# Reading an Antibody Interface on Xre, One Mutation at a Time

The target is the HTH-type transcriptional regulator Xre from Sporomusa, a member of a family that uses a helix-turn-helix fold to bind DNA. The site poses a mixed chemical problem. Its centre is greasy, built from M20, L23, L24, L49 and F52. Around that lie charged residues: K13 and K14 on one side, E19 close by, and D42, R48 and D51 on the other. A44 and G47 offer a small, flat patch with little to grip. A binder has to fill the greasy centre and still satisfy the charges at its rim.

Target sequence: MLGERLKQLREKKKLTQQEMANLLGIARGTYAHYEINSREPDNATLGRLADFFGVTTDELLGRQKNTQVDKEISQEELTKLFESLSPEEQKAFLIKHIIPILGDDHRSK

Starting antibody, heavy and light variable domains: VH: EVQLVESGGGLVKPGGSLKLSCAASGFTFSYYDMSWVRQTPEKRLEWVAMIDYDESKKYYPDSVKGRFTISRDNAKNTLYLQMSSLRSEDTAMYYCARGLFAPAFDYWGQGTLVTVSA VL: DIQMTQSPASQSASLGESVTITCLASQTIDTNLAWYQQKPGKSPQLLIYAARVLQDGVPSRFSGSGSGTKFSFKISSLQAEDFVSYYCQQYNPDSSTFGGGTKLEIK

Structure prediction before any mutation:
Amino acid sequence: MLGERLKQLREKKKLTQQEMANLLGIARGTYAHYEINSREPDNATLGRLADFFGVTTDELLGRQKNTQVDKEISQEELTKLFESLSPEEQKAFLIKHIIPILGDDHRSK
Amino acid sequence: EVQLVESGGGLVKPGGSLKLSCAASGFTFSYYDMSWVRQTPEKRLEWVAMIDYDESKKYYPDSVKGRFTISRDNAKNTLYLQMSSLRSEDTAMYYCARGLFAPAFDYWGQGTLVTVSA
Amino acid sequence: DIQMTQSPASQSASLGESVTITCLASQTIDTNLAWYQQKPGKSPQLLIYAARVLQDGVPSRFSGSGSGTKFSFKISSLQAEDFVSYYCQQYNPDSSTFGGGTKLEIK
Repeated sequence: MLGERLKQLREKKKLTQQEMANLLGIARGTYAHYEINSREPDNATLGRLADFFGVTTDELLGRQKNTQVDKEISQEELTKLFESLSPEEQKAFLIKHIIPILGDDHRSK
Repeated sequence: EVQLVESGGGLVKPGGSLKLSCAASGFTFSYYDMSWVRQTPEKRLEWVAMIDYDESKKYYPDSVKGRFTISRDNAKNTLYLQMSSLRSEDTAMYYCARGLFAPAFDYWGQGTLVTVSA
Repeated sequence: DIQMTQSPASQSASLGESVTITCLASQTIDTNLAWYQQKPGKSPQLLIYAARVLQDGVPSRFSGSGSGTKFSFKISSLQAEDFVSYYCQQYNPDSSTFGGGTKLEIK
């Protein structure tokens, strides 16, 4: 959901809701309603949020490039499975699935 | 790549008029608030105009209010500053600037020089 | 109109030293403050927004702090390229004002 993504990204940058609202030029209450999904930003605001956080609008909206198979497994099940892996297996999973998304492959040219 | 390119600066006599342009590329221009910021020969930075992304609001400091008009053409990706009743203290390098959100400016053009002298 | 008083106007320092630049706002601006670097002949570049948050790509030797009316900008371990000018800026939806600037010169 958009609101959960906004909260995660804002907290990762260590910004308060008030500071985020000040950057957007809106009231804190309006921004807080974005984070709880009771209001939606317009397309321009969504585009600026995506640019600011360095993500796509699809990533911000929670649309992922996946198959229907991926939707059969809950986040809780995936978290438990990941936590059951050895540290070596956890590293292998992150290398295989996460690092290509973050762009580390650009070093391999 | 975000680019902002100002043009239209030059030499003008006191009381004269000049229109500055800023061509924007590399981003969705209609999403962003835009501003003009000038730098005087003494190196002071002064904000002189801002316009909302949808043209709904325009803001000016008292020093230029009534003399300067900011406008934009979102179809042409162009920002404008119409200056009139120019004074010698308006001599400055004029920068086009993109607001990060509100007017914290993450991208600036190279500037266009306006010189007002008799 | 919110006035920003930036000090010092100029500062001499040596490579490897640390310097601190201060901005005082005439009324509270919460954390609505940005810091800019300007190299000679170039336009300003954003370094810090929200008083403390580094713009992407800015080295960690730059830092900012403060809220309300008093703000500080610090450069740790000065590099040769850091001996340029710096400006603070308060930002609001309907107005903005800059500090008077600080020129940093090598001793």

Residues are numbered sequentially along each chain shown, not by an antibody numbering scheme. Everything here about structure and binding is a model's plausible guess; nothing has been measured.

In the starting antibody, heavy-chain F101 sits in the greasy centre, while light-chain R52 and D56 pair with the target's E19 and K13. Each mutant below is compared with the incumbent, the best design so far.

## Heavy-chain Y31I + L100M + F101L

Y31, in CDR-H1, lies against the target's A44 and G47, and its backbone hydrogen-bonds to R48. In CDR-H3, L100 touches F52, and F101 reaches M20, L23, L24, R48, L49 and F52. Is Y31I + L100M + F101L a neutral change as far as binding goes?

Prediction: No, it's beneficial, and this mutant becomes the incumbent. I31 keeps the old contacts and adds the side chain of R48. M100 stays on F52, while L101 gives up M20 and L49. All three new side chains are hydrophobic, which plausibly suits this surface, but the gain can't be assigned to any one of them.

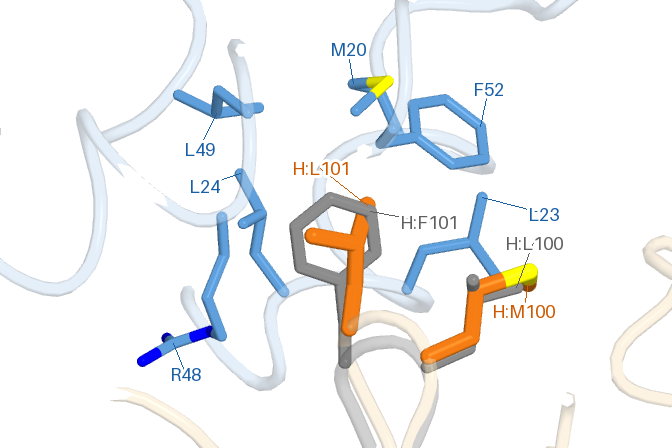
Heavy-chain F101L and L100M beside target residues M20, L23, L24, R48, L49 and F52, with the old side chains gray, the new ones orange and the target's blue. Each close-up shows one of several predicted models, with close polar atoms joined by dashes; only those that persist from model to model count as bonds in the text.

## Light-chain Y49L + R52W

Y49, a framework residue, touches the target's L15, L23 and F52. R52, in CDR-L2, forms a salt bridge with E19 and a hydrogen bond to the backbone of K14. How would Y49L + R52W change the interaction with the target?

Prediction: It would weaken it, by a large margin, so the incumbent stays. The model finds no placement it trusts, so there are no new contacts to read. Losing the positive charge opposite E19 is a likely contributor, though the pair leaves the shares unclear.

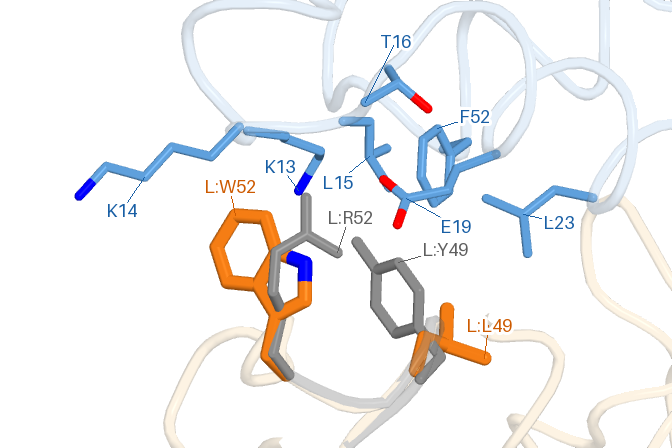
Light-chain R52W and Y49L laid onto the earlier design's pose, near target residues K13, K14, L15, T16, E19, L23 and F52.

## Heavy-chain I31D

I31 now rests on the target's A44, G47 and R48, and its backbone still hydrogen-bonds to R48. True or false: I31D would boost the binder's affinity for the target.

Prediction: False; affinity goes down, and steeply. The incumbent is unchanged. The binding pose is no longer reliable, so no contacts can be listed for D31. This mutation stands alone, so the loss is its own. An acid next to A44 and G47 probably pays a cost for burying its charge, and R48 nearby evidently doesn't make up for it.

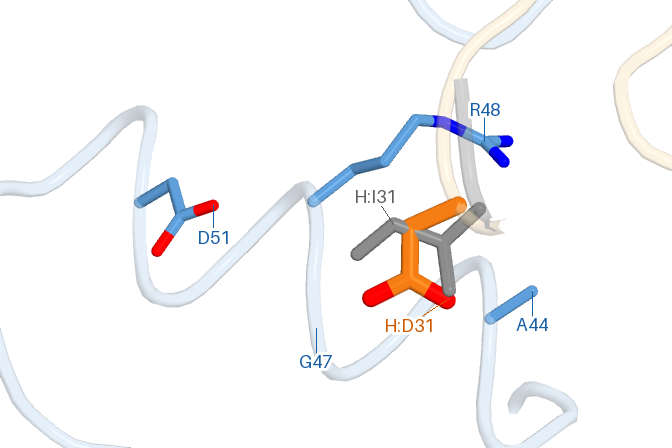
Heavy-chain I31D laid onto the earlier design's pose, near target residues A44, G47, R48 and D51.

## Heavy-chain Y32F + light-chain Y49N + V53A

Heavy-chain Y32, in CDR-H1, touches the target's R48 and D51 and hydrogen-bonds to D51. Light-chain Y49 covers L15, L23 and F52, and light-chain V53, in CDR-L2, touches L15. Is Y32F + Y49N + V53A a neutral change as far as binding goes?

Prediction: No, it's detrimental, strongly so, and the incumbent holds. The model can't place this mutant with confidence. Phenylalanine has no hydroxyl to hydrogen-bond with D51, and the two light-chain mutations trim hydrophobic surface. Any of these may matter; the mutant doesn't separate them.

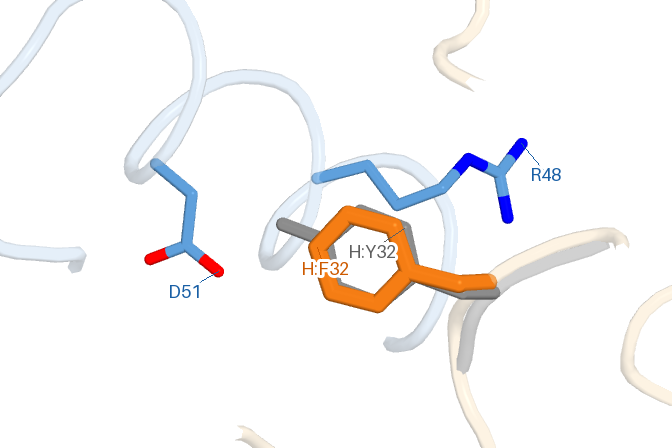
Heavy-chain Y32F laid onto the earlier design's pose, near target residues R48 and D51.

## Heavy-chain D33L + light-chain P93T

Heavy-chain D33, in CDR-H1, has no lasting contact with the target. Light-chain P93, in CDR-L3, touches G25. How would D33L + P93T change the interaction with the target?

Prediction: It likely wouldn't change it, and the incumbent is kept. L33 still makes no lasting contact, and T93 stays against G25. With the interface essentially preserved, a level result is what one would expect.

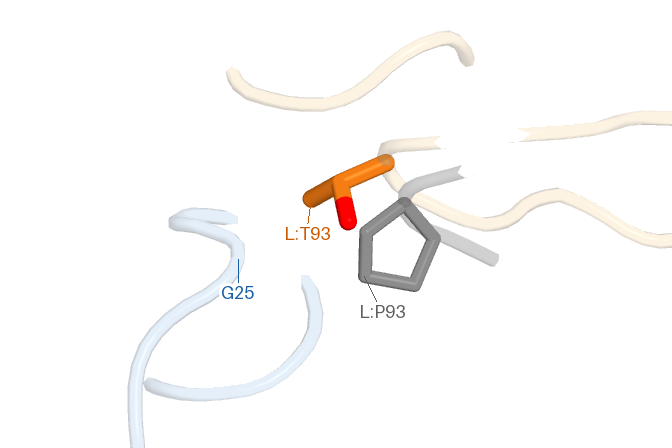
Light-chain P93T beside target residue G25.

## Light-chain R52F

R52 holds the target's E19 through a salt bridge and the backbone of K14 through a hydrogen bond. Here it is the only residue to change. True or false: R52F would boost the binder's affinity for the target.

Prediction: False; affinity goes down, by a wide margin, and the incumbent remains. F52 of the light chain still lies against K14 and E19, but both polar bonds are gone. Elsewhere, light-chain Y49 loses L15 and D56 loses its salt bridge with K13. Phenylalanine has no charge to offer E19, which is probably a large part of the cost.

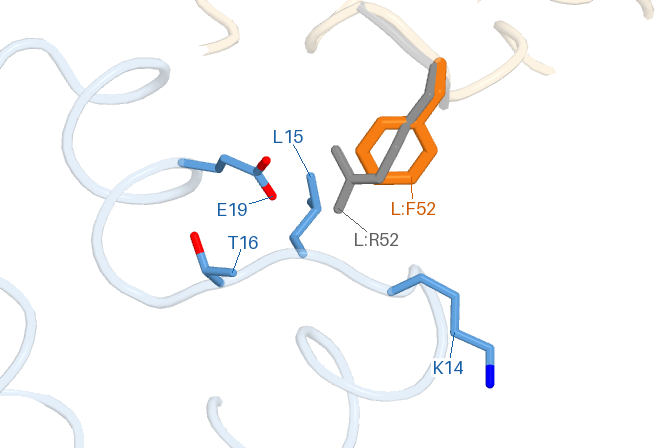
Light-chain R52F beside target residues K14, L15, T16 and E19.

## Heavy-chain L101M + light-chain R52T

Heavy-chain L101 touches the target's L23, L24, R48 and F52. Light-chain R52 provides the bonds to E19 and K14 already described. Is L101M + R52T a neutral change as far as binding goes?

Prediction: No, it's detrimental, plainly though not drastically, and the incumbent stays. M101 keeps every contact of L101 and adds L49, yet T52 has no lasting contact with the target. The contacts point towards the lost arginine, since threonine is short and uncharged, but the pairing leaves that unproven.

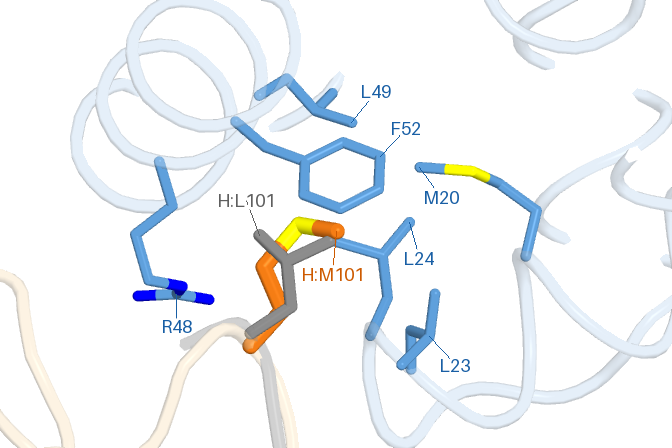
Heavy-chain L101M beside target residues M20, L23, L24, R48, L49 and F52.

## Heavy-chain L101V + light-chain V53I

L101 again sits on the target's L23, L24, R48 and F52, and light-chain V53 touches L15. How would L101V + V53I change the interaction with the target?

Prediction: It would weaken it, to a plain degree, so the incumbent is retained. V101 keeps L23, L24 and F52 but loses R48, and light-chain I53 touches K14 instead of L15. Valine is smaller than leucine and may fill the greasy centre less well; the light-chain shift could also contribute.

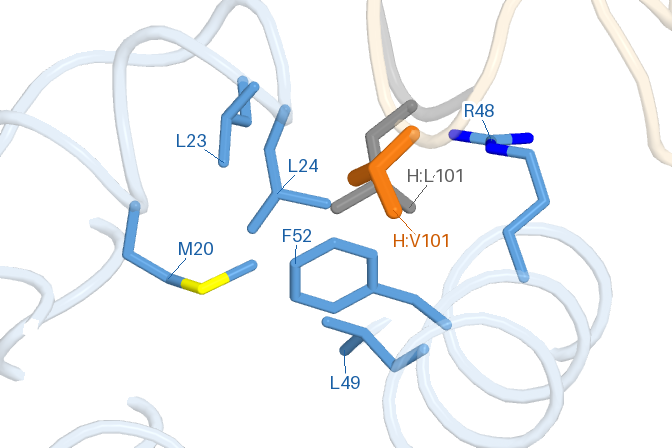
Heavy-chain L101V beside target residues M20, L23, L24, R48, L49 and F52.

## Light-chain T31Y + A50G

T31, in CDR-L1, touches the target's E19 and hydrogen-bonds to it. A50, in CDR-L2, makes only slight contact with L15 and E19. True or false: T31Y + A50G would boost the binder's affinity for the target.

Prediction: False; affinity goes down, heavily, and the incumbent stands. Y31 of the light chain loses E19 and only grazes N22, while G50 has no lasting contact. Light-chain N32 loses its hydrogen bond to N22, Y49 loses L15 and Y91 loses L23; heavy-chain L101 gains L49. Tyrosine is much larger than threonine and may crowd its neighbours, though A50G changed at the same time.

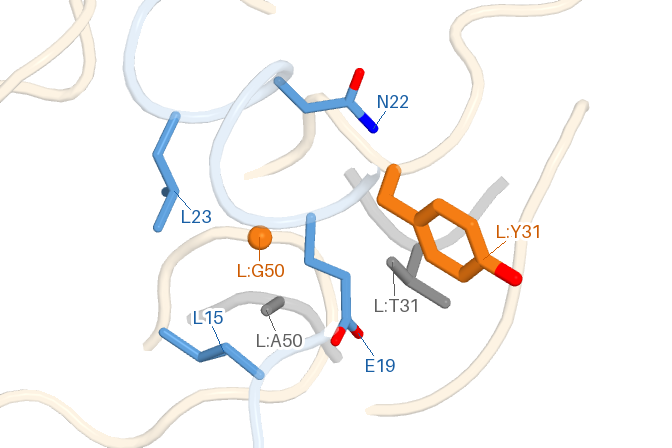
Light-chain T31Y and A50G beside target residues L15, E19, N22 and L23.

## Heavy-chain I31R + light-chain Y91F

Heavy-chain I31 lies on the target's A44, G47 and R48, with its backbone bonded to R48. Light-chain Y91, in CDR-L3, touches L23. Is I31R + Y91F a neutral change as far as binding goes?

Prediction: No, it's detrimental, and severely; the incumbent is untouched. No dependable pose emerges, so the new contacts are unknown. Arginine would bring a positive charge close to the target's own R48, a likely source of repulsion, but this mutant can't rule out a share for Y91F.

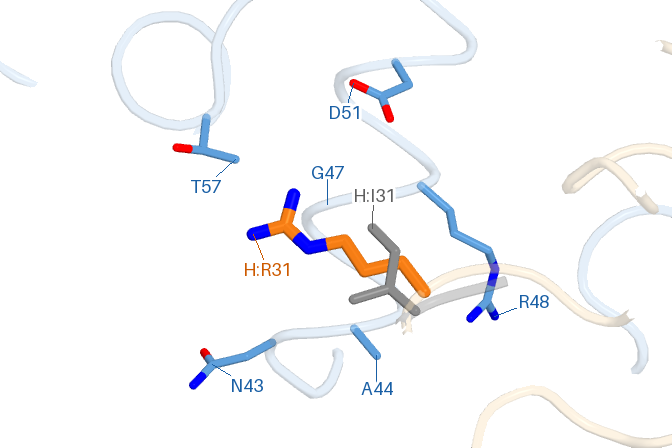
Heavy-chain I31R laid onto the earlier design's pose, near target residues N43, A44, G47, R48, D51 and T57.

## Heavy-chain Y32E

Y32 touches the target's R48 and D51 and hydrogen-bonds to D51. This time it changes alone. How would Y32E change the interaction with the target?

Prediction: It would weaken it, very substantially, and the incumbent stays in place. The model has no firm pose to offer. Glutamate is negative, as is D51, so repulsion probably replaces the old hydrogen bond.

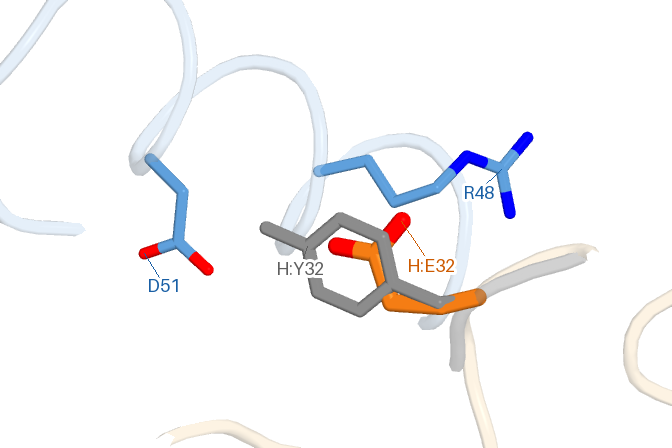
Heavy-chain Y32E laid onto the earlier design's pose, near target residues R48 and D51.

## Heavy-chain Y53I + L101W

Y53, in CDR-H2, hydrogen-bonds to the target's D42 and touches A44. L101 fills its place among L23, L24, R48 and F52. True or false: Y53I + L101W would boost the binder's affinity for the target.

Prediction: False; affinity goes down, by a large amount, so the incumbent holds. I53 loses D42 and only brushes A44. W101 gains M20 and L49 but drops R48. On the light chain, T31 loses E19 and Y49 loses L15. Tryptophan's bulk may upset the fit around it, so more greasy contacts at one position don't guarantee a better whole.

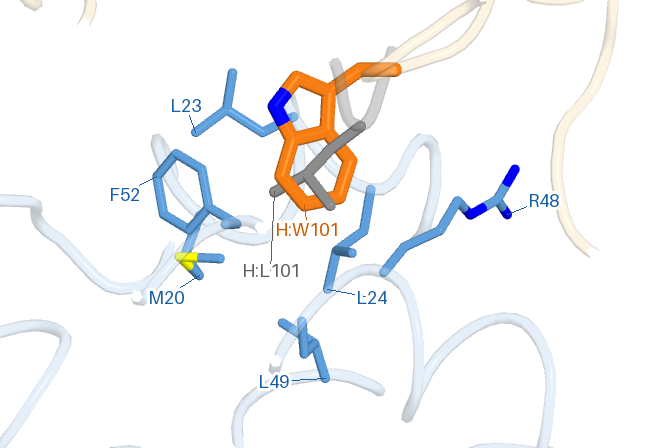
Heavy-chain L101W beside target residues M20, L23, L24, R48, L49 and F52.

## Heavy-chain A104V

A104, late in CDR-H3, has no lasting contact with the target. Is A104V a neutral change as far as binding goes?

Prediction: No, it's beneficial, and this mutant is the new incumbent. V104 just grazes L23. Valine is larger and more hydrophobic than alanine, which may help a little there, but so slight a contact doesn't really explain the gain.

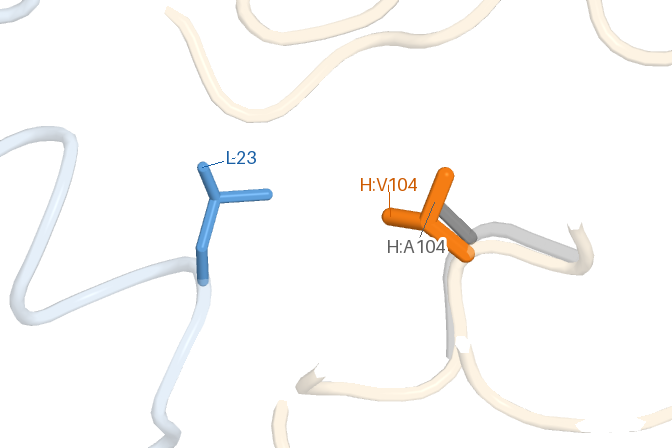
Heavy-chain A104V beside target residue L23.

## Heavy-chain A102Y + P103L

A102, in CDR-H3, touches the target's L23 and shares a backbone-to-backbone hydrogen bond with it. Its neighbour P103 has no lasting contact. How would A102Y + P103L change the interaction with the target?

Prediction: It would strengthen it, clearly, and the mutant takes over as the incumbent. Y102 gives up both the contact and the bond with L23 but reaches L24 and G25. L103 still makes no lasting contact, and the backbone of L101 gains a hydrogen bond to R48. Tyrosine's larger surface probably helps, though the two mutations aren't separated.

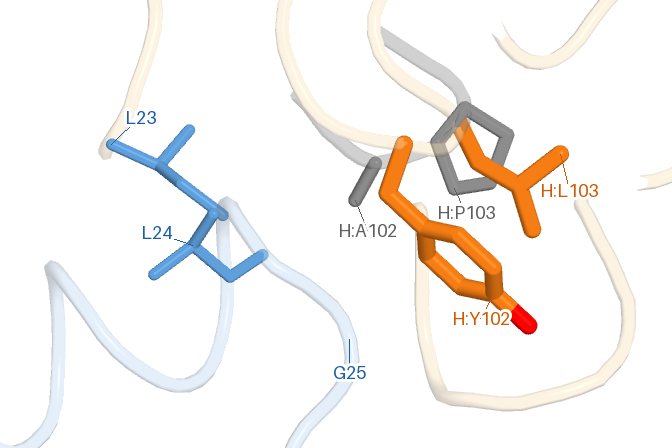
Heavy-chain A102Y and P103L, with the old binder laid onto the new pose, beside target residues L23, L24 and G25.

## Heavy-chain Y53H + E55G + light-chain R52H

Heavy-chain Y53 hydrogen-bonds to the target's D42 and touches A44, while E55, also in CDR-H2, has no lasting contact. Light-chain R52 bonds to E19 and K14. True or false: Y53H + E55G + R52H would boost the binder's affinity for the target.

Prediction: False; affinity stays level, and the incumbent is kept. H53 holds A44 but loses D42, and G55 remains without contact. Light-chain H52 still hydrogen-bonds to E19, and A50 now touches E19 too. Histidine is polar enough to keep a link to E19, which may be why this swap is tolerated.

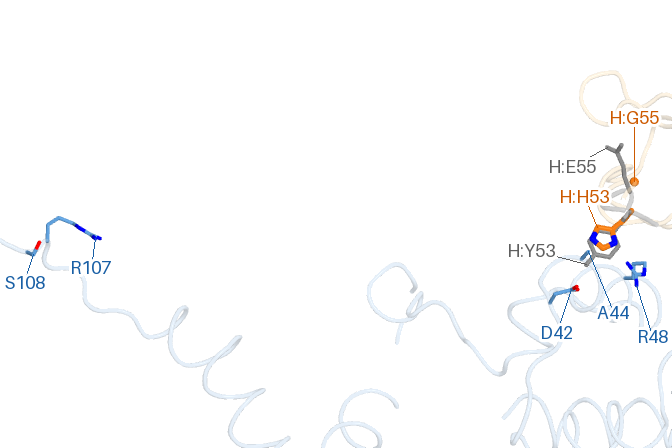
Heavy-chain Y53H and E55G beside target residues D42, A44, R48, R107 and S108.

## Light-chain Y91F + P93T

Y91 touches the target's L23. P93 has no lasting contact in the present incumbent. Is Y91F + P93T a neutral change as far as binding goes?

Prediction: Yes, neutral, so the incumbent stays. F91 still covers L23, and T93 makes slight contact with G25. Phenylalanine keeps tyrosine's aromatic ring, apparently enough for a leucine partner.

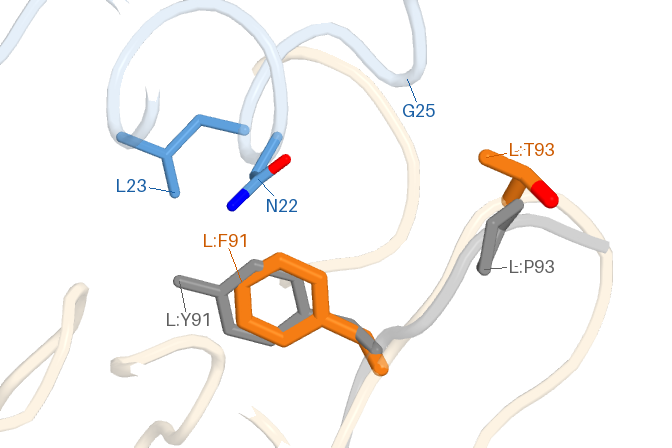
Light-chain Y91F and P93T beside target residues N22, L23 and G25.

## Heavy-chain D54V + K57Y + L101Q

D54 and K57, both in CDR-H2, have no lasting contact with the target. L101 touches L23, L24, R48, L49 and F52, with its backbone bonded to R48. How would D54V + K57Y + L101Q change the interaction with the target?

Prediction: It would weaken it, by a great deal, and the incumbent remains. The pose is too uncertain to read contacts from. Glutamine's polar amide is a poor match for a greasy centre, which makes L101Q the likeliest culprit, but not an isolated one.

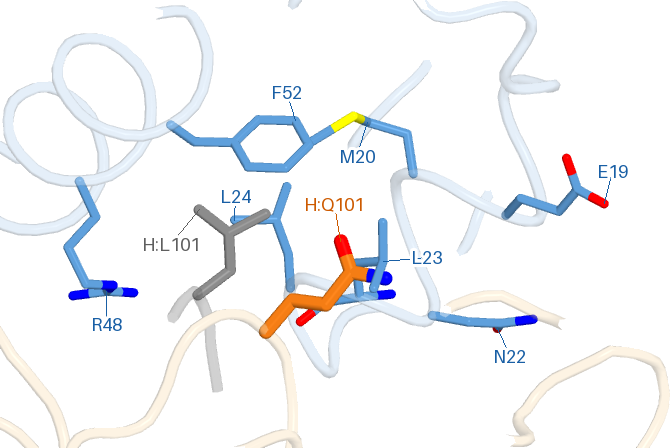
Heavy-chain L101Q laid onto the earlier design's pose, near target residues E19, M20, N22, L23, L24, R48 and F52.

## Heavy-chain M100L + L101D

M100 touches the target's F52, and L101 holds the greasy centre as before. True or false: M100L + L101D would boost the binder's affinity for the target.

Prediction: False; affinity goes down, again by a large margin, and the incumbent is unchanged. The model can't settle on a believable pose. Leucine at 100 is what the starting antibody carried, so the greater suspicion falls on L101D, which would put a negative charge among hydrophobic side chains.

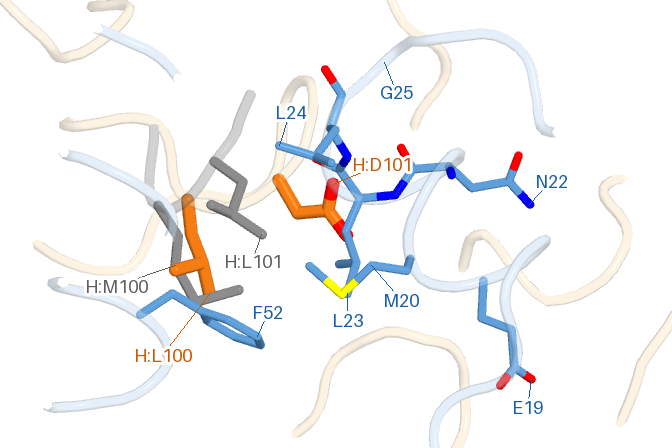
Heavy-chain L101D and M100L laid onto the earlier design's pose, near target residues E19, M20, N22, L23, L24, G25 and F52.

## The final design

The last incumbent is the overall best, predicted to bind far better than the starting antibody. It carries heavy-chain Y31I, L100M, F101L, A102Y, P103L and A104V; its light chain is unchanged.

Final antibody, heavy and light variable domains: VH: EVQLVESGGGLVKPGGSLKLSCAASGFTFSIYDMSWVRQTPEKRLEWVAMIDYDESKKYYPDSVKGRFTISRDNAKNTLYLQMSSLRSEDTAMYYCARGMLYLVFDYWGQGTLVTVSA VL: DIQMTQSPASQSASLGESVTITCLASQTIDTNLAWYQQKPGKSPQLLIYAARVLQDGVPSRFSGSGSGTKFSFKISSLQAEDFVSYYCQQYNPDSSTFGGGTKLEIK

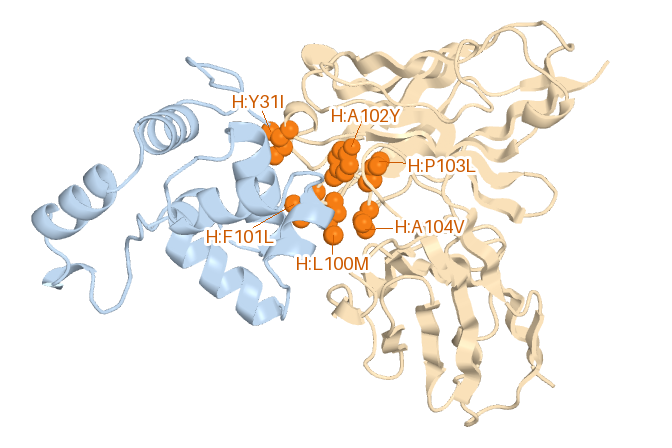
The whole final complex, with the target pale blue, the binder pale orange and the side chains that differ from the start shown as orange spheres.

## What this target wants from a binder

The predictions favor a greasy side chain of middling size at heavy-chain 101, facing L23, L24, L49 and F52. Leucine is the best seen. Valine, methionine, tryptophan, glutamine and aspartate all appear in losing mutants, though always with other mutations. Nearby, valine at 104 helps by itself, and tyrosine at 102 helps together with leucine at 103.

At heavy-chain 31, against A44 and G47, isoleucine is favored and charge is best avoided: aspartate fails alone, arginine in a pair. Heavy-chain 32 should stay tyrosine beside D51. Glutamate there fails alone, and phenylalanine fails in a triple mutant.

On the light chain, position 52 needs a polar partner for E19. Arginine serves well and histidine seems tolerable, while phenylalanine alone is costly. T31 and Y49 are best left in place, although their replacements were never tested singly. N32 and D56, which meet N22 and K13, were never mutated, so their importance is only inferred from their contacts.

Some positions look forgiving: light-chain 91 accepts phenylalanine and 93 accepts threonine, and heavy-chain 53 seems to accept histidine. Overall, the predictions favor filling the greasy centre without overfilling it, answering E19 and D51 with polar groups, and keeping charge away from hydrophobic ground.